Side-chain replacements in a minibinder against phosphoheptose isomerase

The starting design is an 87-residue minibinder: HKRRATEEDLRRIREYLERLKRSLRELLKYARRRGDKTYDLDSLAFALKLIMNKLRKRFPEVEEEDLRREFEERFGDVVEDFIRENQ

Its target is phosphoheptose isomerase: MLTKEEIAKEVAQSLEEKGLTIVDKDFERPWGGFYRIADSDLPKFLDIYYQGVELPEYARTMNASPKILVVEPWKRLSWQVHERRSEVWRVVRGPIAVYQSPTDEQPEDPKSYIKDEVVTLPQGTRHRLVGEDDWGVVAEIWVHTDPSNPSNEDDIRRIQDDFGR

Here is the predicted structure of the unmutated complex.
């Protein structure tokens, strides 16, 4: 099993080899970490990670910000919701699991997803990414609901969090 | 519509569970080496619940009793070992 440092390095190298510009990162998260990709690279990001994917209608505006999530085995992000964005995920390295619900009540069990599968999360959908038996890597686009007031890392309501945040 | 596990089913179930058990053991070893307290007893219980759910989905035609028996035989010691090692 790779260390956190090793998987973070492999993902960063892959992004750079593909010509994608990393503009932010945080691997001090207790569940893993992320890389944010330059918004100007969105067309290239979609060509690489969303090739052949029919994007949902809410993503047709292409007013979106690309991100890569890395989740540690058997850990979970917060059970969360966002006010100013929808999301579309594609599994780059699986398996991973996802809780989702239209309400604050978390379902009993998450659904497992494997490499290349897509998760659609329209605005208001509560969701939680879960690592399974190895490091998970997920491509994500934040589809902003208002281009004049885009979503950001502070646009989050954490309904439940294993890490006290 | 579920059936009792055949010998071939049992072989596949056991191989699958050994792979997941190995993954979980390696993770717990890695967490101990780096002093990561976020892998506590609650996290272990969560992982075991997920493993049982994965088992059900992987072998949907096999009776729950057979799956549970195989799971308990292979993971029964994991909780005890974790508690002992983290006292």
């Amino acid at each position: 099993m790779l260390t956190k440092e090793e998987i973070a390095k492999e993902v960063a190298q892959s992004l750079e080899e593909k010509g994608l510009t990393i503009v932010d990162k945080d691997f001090e998260r207790p569940w893993g970490g992320f890389y944010r990709i330059a918004d100007s690279d969105l067309p290239k990001f979609l060509d690489i990670y969303y090739q052949g994917v029919e994007l949902p209608e809410y993503a047709r505006t292409m007013n979106a910000s690309p991100k890569i999530l890395v989740v540690e085995p058997w850990k979970r992000l917060s059970w969360q919701v966002h006010e100013r964005r929808s999301e579309v995920w594609r599994v780059v390295r699986g398996p991973i699991a996802v809780y989702q619900s239209p309400t604050d009540e978390q379902p009993e069990d998450p659904k497992s997803y494997i490499k290349d599968e897509v998760v659609t999360l329209p605005q208001g959908t509560r969701h939680r990414l879960v690592g399974e038996d190895d490091w998970g890597v997920v491509a994500e686009i934040w589809v902003h609901t208002d281009p004049s007031n885009p979503s950001n890392e502070d646009d989050i309501r954490r309904i439940q969090d294993d890490f006290g945040r | 519509h579920k059936r009792r596990a055949t010998e071939e089913d049992l072989r596949r179930i056991r191989e699958y569970l050994e792979r997941l058990k190995r993954s979980l053991r390696e993770l717990l070893k890695y967490a101990r080496r780096r002093g990561d307290k976020t892998y506590d007893l609650d996290s272990l219980a969560f992982a075991l619940k997920l493993i049982m759910n994965k088992l059900r989905k992987r072998f949907p035609e096999v009776e729950e009793e057979d799956l549970r028996r195989e799971f308990e035989e292979r993971f029964g010691d994991v909780v005890e070992d974790f508690i002992r090692e983290n006292q």

All structures and outcomes here come from computation, and none from experiment. The binder meets the target with two helices and the loop between them. Helix 1 runs from target D133 toward the target's N-terminus, the loop lies by target E72 and K75, and helix 2 covers target W74, R76 and P110. Each step starts from the best design so far, and residues belong to the binder unless marked as the target's.

Step 1 is D36→A/Y39→V, in the loop. D36 forms a salt bridge with target K75, while Y39 rests on that lysine and hydrogen-bonds to target E72 and the P73 backbone. Predicted binding suffers badly. The variant cannot be placed reliably on the target, so the loop may help anchor the binder, though neither replacement is tested alone.

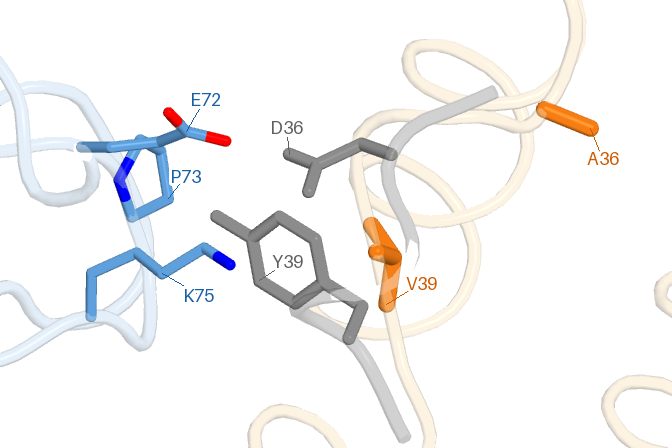
D36→A/Y39→V beside target E72, P73 and K75, with old side chains gray, new ones orange and target residues blue. These views use one predicted model apiece and draw its polar contacts as dashes; only those that persist from model to model count as bonds in the text.

Step 2 is D36→N/K54→F. D36 pairs with target K75, and K54 on helix 2 lies against target W74 and pairs with target E132. If the binder takes on both, its engagement is expected to be severely impaired. Again no dependable pose emerges. Removing charges from separate parts of the interface is a plausible cause.

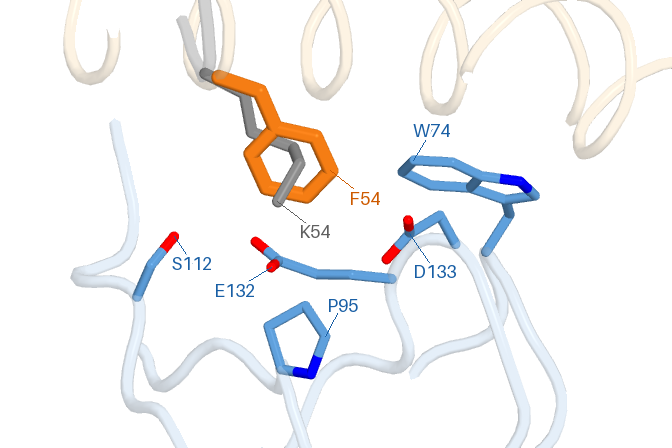
K54→F near target W74, E132 and D133, with the variant laid onto the earlier design's pose.

Step 3 is S23→D, on helix 1, where the serine hydrogen-bonds to the backbone of target D133. The computed call on binding is unfavorable. The aspartate only grazes target M1, and Y30 loses its hold on target M1 and K4. A carboxylate probably substitutes poorly for a small hydroxyl beside an acidic residue.

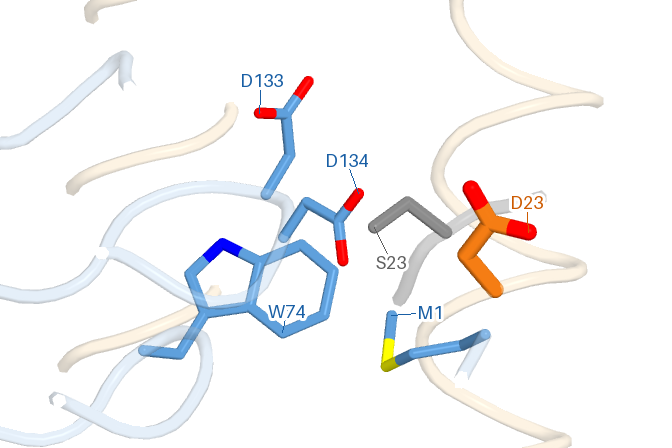
S23→D among target M1, W74, D133 and D134.

Step 4 is I51→W, at a helix 2 residue that touches target W74. Once it is made, the binder is predicted to grip more loosely. The tryptophan reaches target W74 and D133, but R19, L20 and S23 each lose a contact with that aspartate. The larger ring seems to crowd helix 1 away.

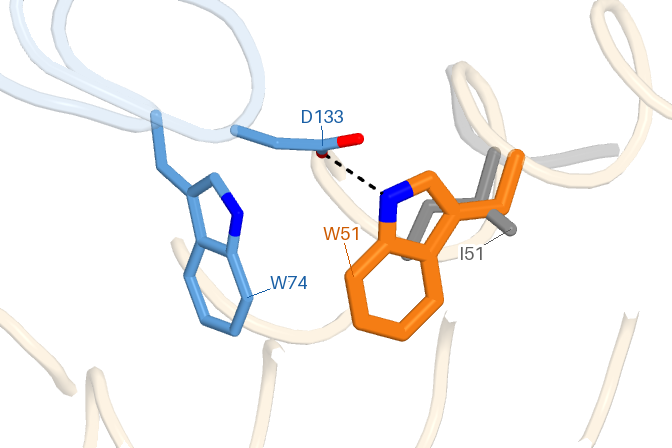
I51→W next to target W74 and D133.

Step 5 is R19→E, reversing a helix 1 charge that pairs with target D133. In the model, this variant engages less strongly than the starting design. E19 finds no lasting partner, and the likely cost is trading attraction to the aspartate for a like charge.

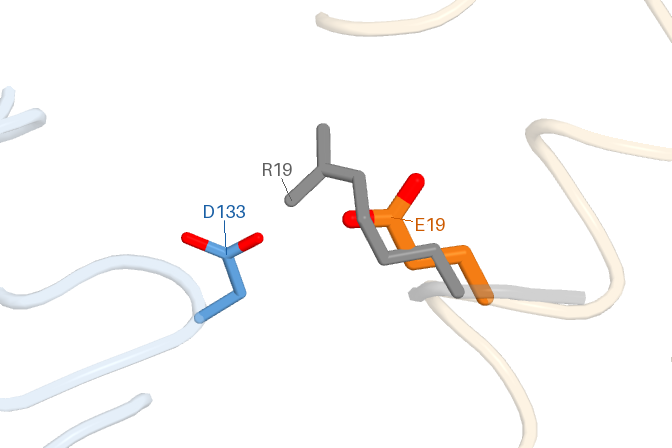
R19→E near target D133.

Step 6 is Y30→D/T38→S. Y30 on helix 1 lies on target M1 and T3 and hydrogen-bonds to the K4 backbone; T38 in the loop hydrogen-bonds to target K75 and touches target F163. Predicted binding improves greatly, and both replacements are carried forward. D30 keeps the contacts with target T3 and K4 despite the nearby charge of target E5, and S38 still touches target F163. Y39 loses its hydrogen bonds to target E72 and P73, but L20 and S23 now reach target W74. The gain may come from helix 1 settling against that tryptophan, though neither replacement can be credited alone.

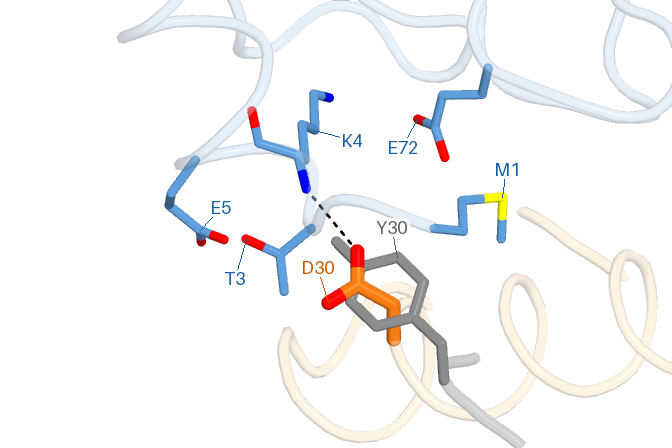
Y30→D beside target M1, T3, K4, E5 and E72.

Step 7 is F46→E, on helix 2, where the ring lies against target R76 and V130. With this replacement, modelled binding suffers heavily. E46 gains a salt bridge to target R76 and a hydrogen bond to target Y99, yet distant D30 lets go of target T3 and K4. A shift of the whole binder may outweigh the local pairing.

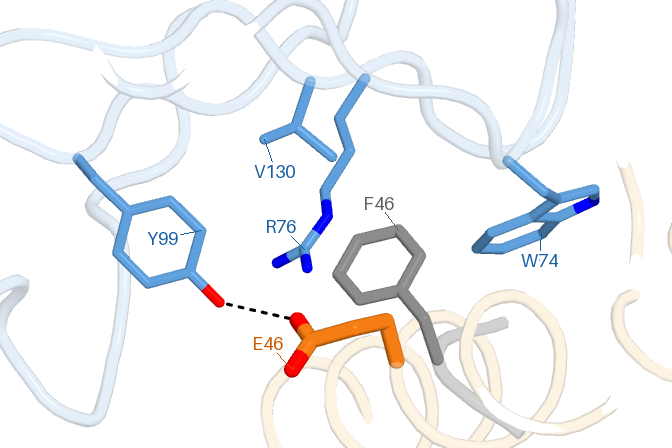
F46→E among target W74, R76, Y99 and V130.

Step 8 is R33→Y, at a helix 1 arginine that now pairs with target E5. With the tyrosine, engagement is expected to be greatly impaired. Y33 makes no stable contact, and S23 comes away from target W74. The arginine probably helps tether this end of the helix, and may offset the repulsion between D30 and target E5.

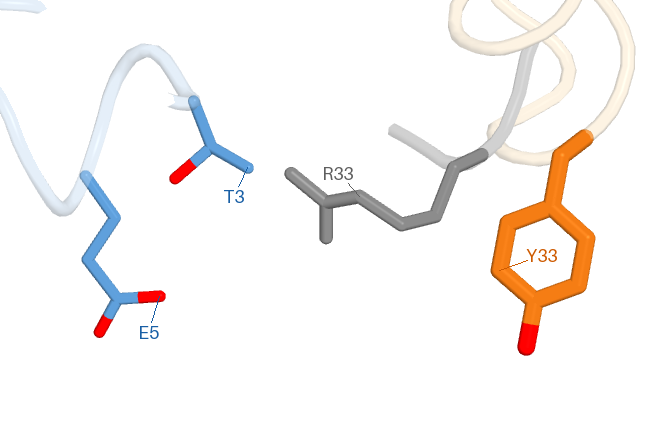
R33→Y near target T3 and E5.

Step 9 is N53→W, on helix 2, where the asparagine hydrogen-bonds to target D109. The predicted effect on binding is favorable, and W53 joins the best design so far. Its ring spreads over target A97, D109, P110, S112 and E132, while L50 gains target V130 and K54 pairs with target D133. Broader packing appears to repay the lost hydrogen bond in this setting.

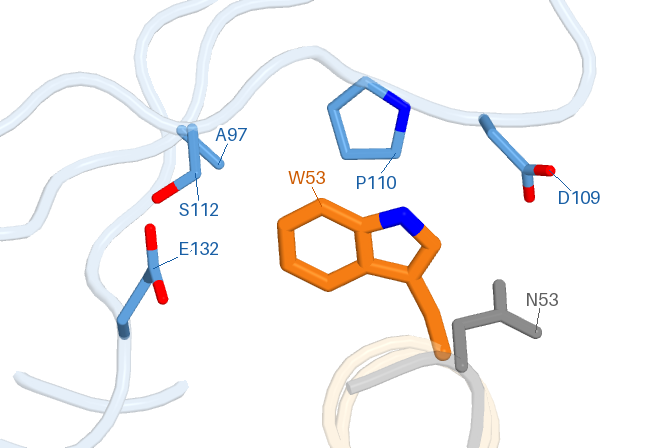
N53→W with target A97, D109, P110, S112 and E132.

Step 10 is E26→D/D30→P, both on helix 1. E26 hydrogen-bonds to the backbone of target M1, and D30 to that of target K4. Once both are made, the computed grip is looser than that of the best design so far. D26 only brushes target M1, P30 holds nothing steadily, and R33 loses target E5. The shorter acid may lack reach and proline may distort the helix, but their effects cannot be separated.

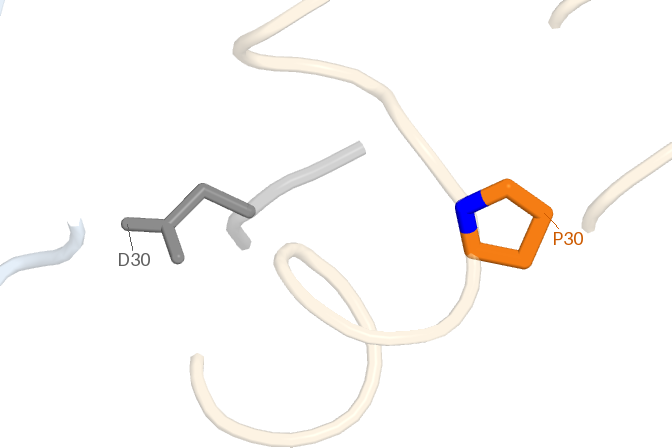
D30→P with the old binder laid onto the new pose and no target residue close enough to draw.

Step 11 is K57→Q, at a helix 2 lysine touching target S112. The variant is predicted to engage about as strongly as the best design so far, and is not kept. Q57 has no regular contact, while W53 picks up target K111. The lysine's contact apparently matters little.

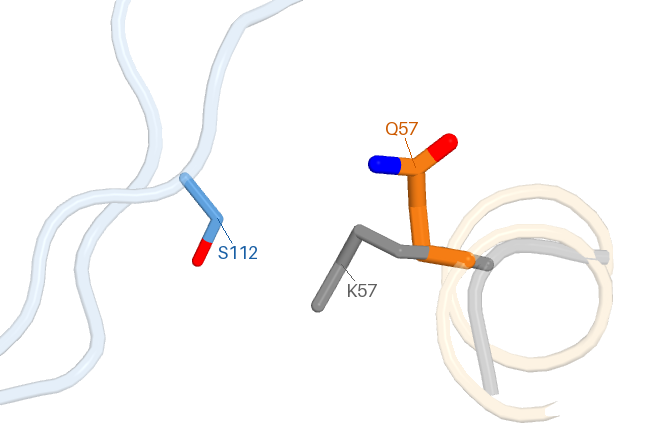
K57→Q near target S112.

Step 12 is L27→F/D30→E, on helix 1. L27 rests on target E72, P73 and W74, and D30 contacts target T3 and the K4 backbone. Modelled binding improves, and both are carried forward. F27 spans target M1, E72, W74 and K75, and Y39 gains packing and a backbone hydrogen bond with target W74. E30 keeps target T3 but not the hydrogen bond, while E26 loses target M1 and R33 loses target E5. Better packing around the target's tryptophan may outweigh these losses, though the credit belongs to the pair.

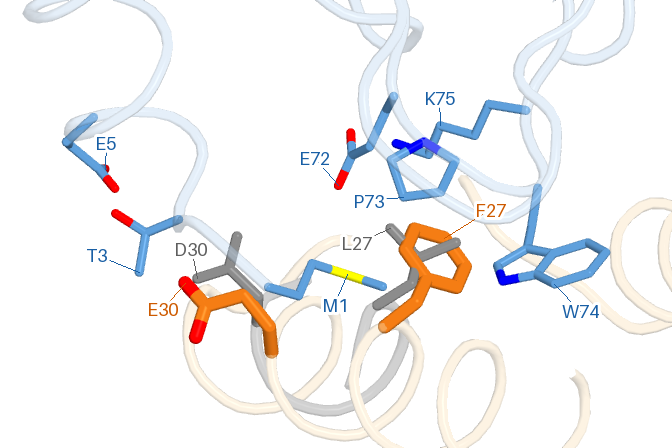
L27→F/D30→E beside target M1, T3, E5 and E72 through K75.

Step 13 is L20→H/I51→E. These residues touch target W74 from different helices, and L20 also meets target D133. Here predicted binding suffers severely. E51 hydrogen-bonds to target W74, but H20 hardly reaches target D133 and S23 loses its hydrogen bonds to both. Polar side chains seem a poor exchange for a nonpolar lining around the indole ring.

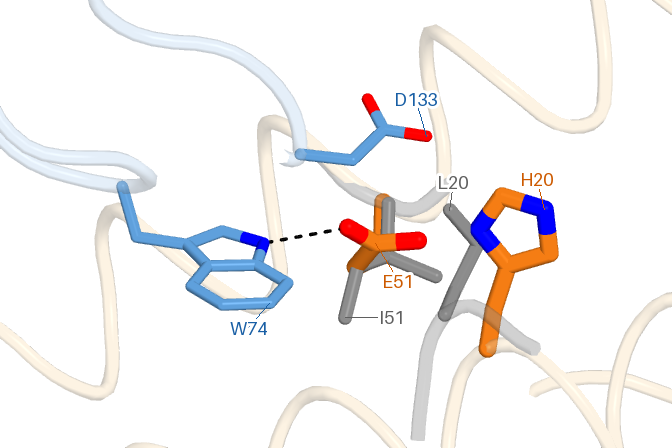
L20→H/I51→E around target W74 and D133.

Step 14 is L20→V/F46→R. L20 touches target W74 and D133, and F46 lies on target R76, Y99 and V130. If the binder adopts this pair, its engagement is expected to be much weaker. V20 keeps only target W74, which S23 loses. R46 pairs with target D162 but sits against the like charge of target R76. The shortened side chain, the repulsion or both could be responsible.

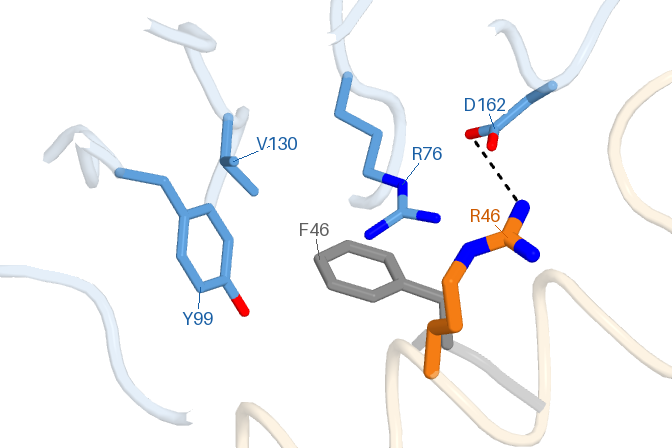
F46→R among target R76, Y99, V130 and D162.

Step 15 is W53→F, where the tryptophan covers target A97, D109, P110, S112 and E132. The computed call on binding is neutral, and W53 stays. F53 still covers target D109, P110 and S112, suggesting that a smaller ring suffices for this patch.

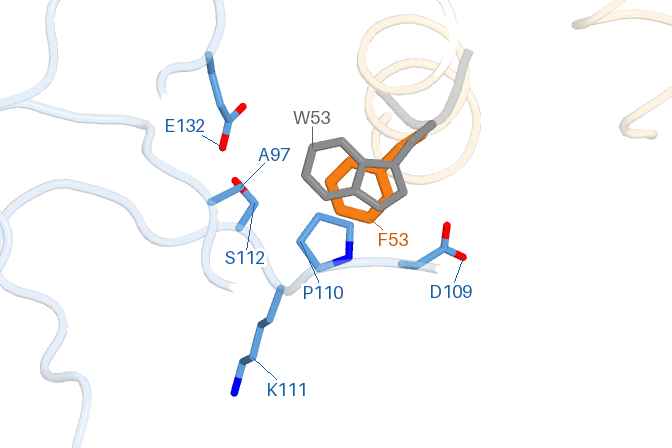
W53→F with target A97, D109 through S112, and E132.

Step 16 is R19→K/F46→D. R19 by now has no lasting contact, and F46 rests on target R76, Y99 and V130. With both made, the binder is predicted to grip about as tightly as before, and neither is kept. K19 skims target D133, while D46 pairs with target R76 near the like charge of target D162. An acid at 46 is therefore tolerable in this setting. The contacts do not clearly explain the contrast with step 7, where both the acid's length and the surrounding design differ.

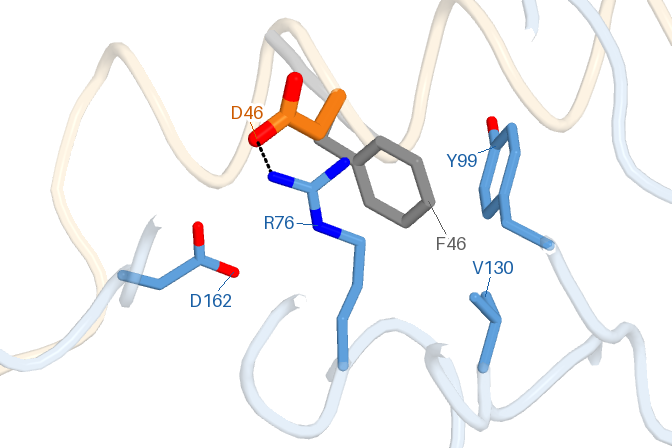
F46→D among target R76, Y99, V130 and D162.

Step 17 is E30→Y/W53→S. E30 touches target T3 near target E5, and W53 covers the patch around target P110. In the model, this variant engages about as strongly as the best design so far, which stays unchanged. Y30 regains target M1 and the hydrogen bond to the K4 backbone, and S53 hydrogen-bonds to target D109. A gain at one site may balance a loss at the other, or both changes may matter little here.

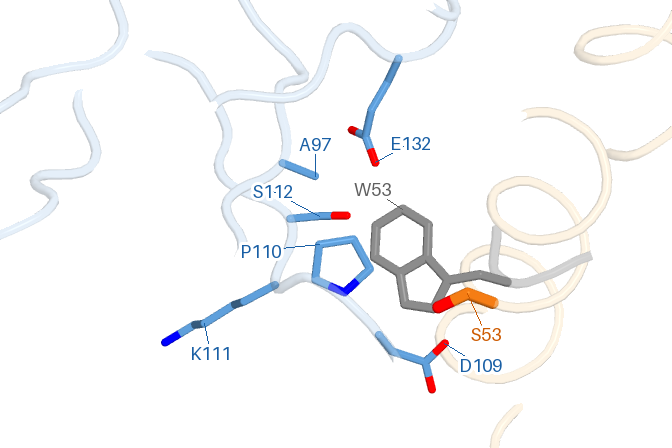
W53→S with target A97, D109 through S112, and E132.

The best design overall comes from step 12 and carries L27→F/Y30→E/T38→S/N53→W relative to the start. It is predicted to bind far better than the starting design, with a confidently modelled interface.

Its sequence is: HKRRATEEDLRRIREYLERLKRSLREFLKEARRRGDKSYDLDSLAFALKLIMWKLRKRFPEVEEEDLRREFEERFGDVVEDFIRENQ

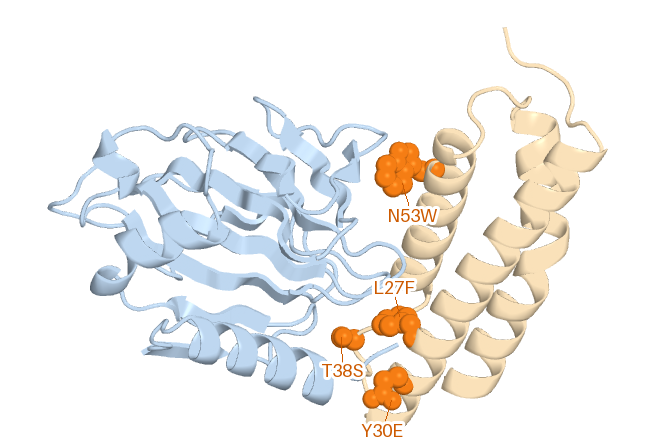
The whole final complex, with the target pale blue, the binder pale orange and the side chains that differ from the start as orange spheres.

The predictions favor a binder that surrounds target W74 with nonpolar side chains from both helices, here L20, L24, F27, A47, L50 and I51. A small hydroxyl at 23 adds hydrogen bonds to target W74 and the D133 backbone. Around this core, they favor keeping D36 and Y39 against target K75, K54 by target E132 and D133, and arginine at 33, although its salt bridge is absent from the final model. Much of this evidence comes from paired replacements.

An aromatic ring at 53 suits the patch around target P110, though serine is tolerated alongside Y30. Phenylalanine is a dependable choice at 46, where charged replacements give mixed results, while positions 30 and 57 allow some variety. The predictions argue against acids at 19 or 23, extra bulk at 51, polar residues at 20 and 51 together, and proline at 30 combined with a shorter acid at 26. A new salt bridge or hydrogen bond seems worth little if it costs the fit around target W74.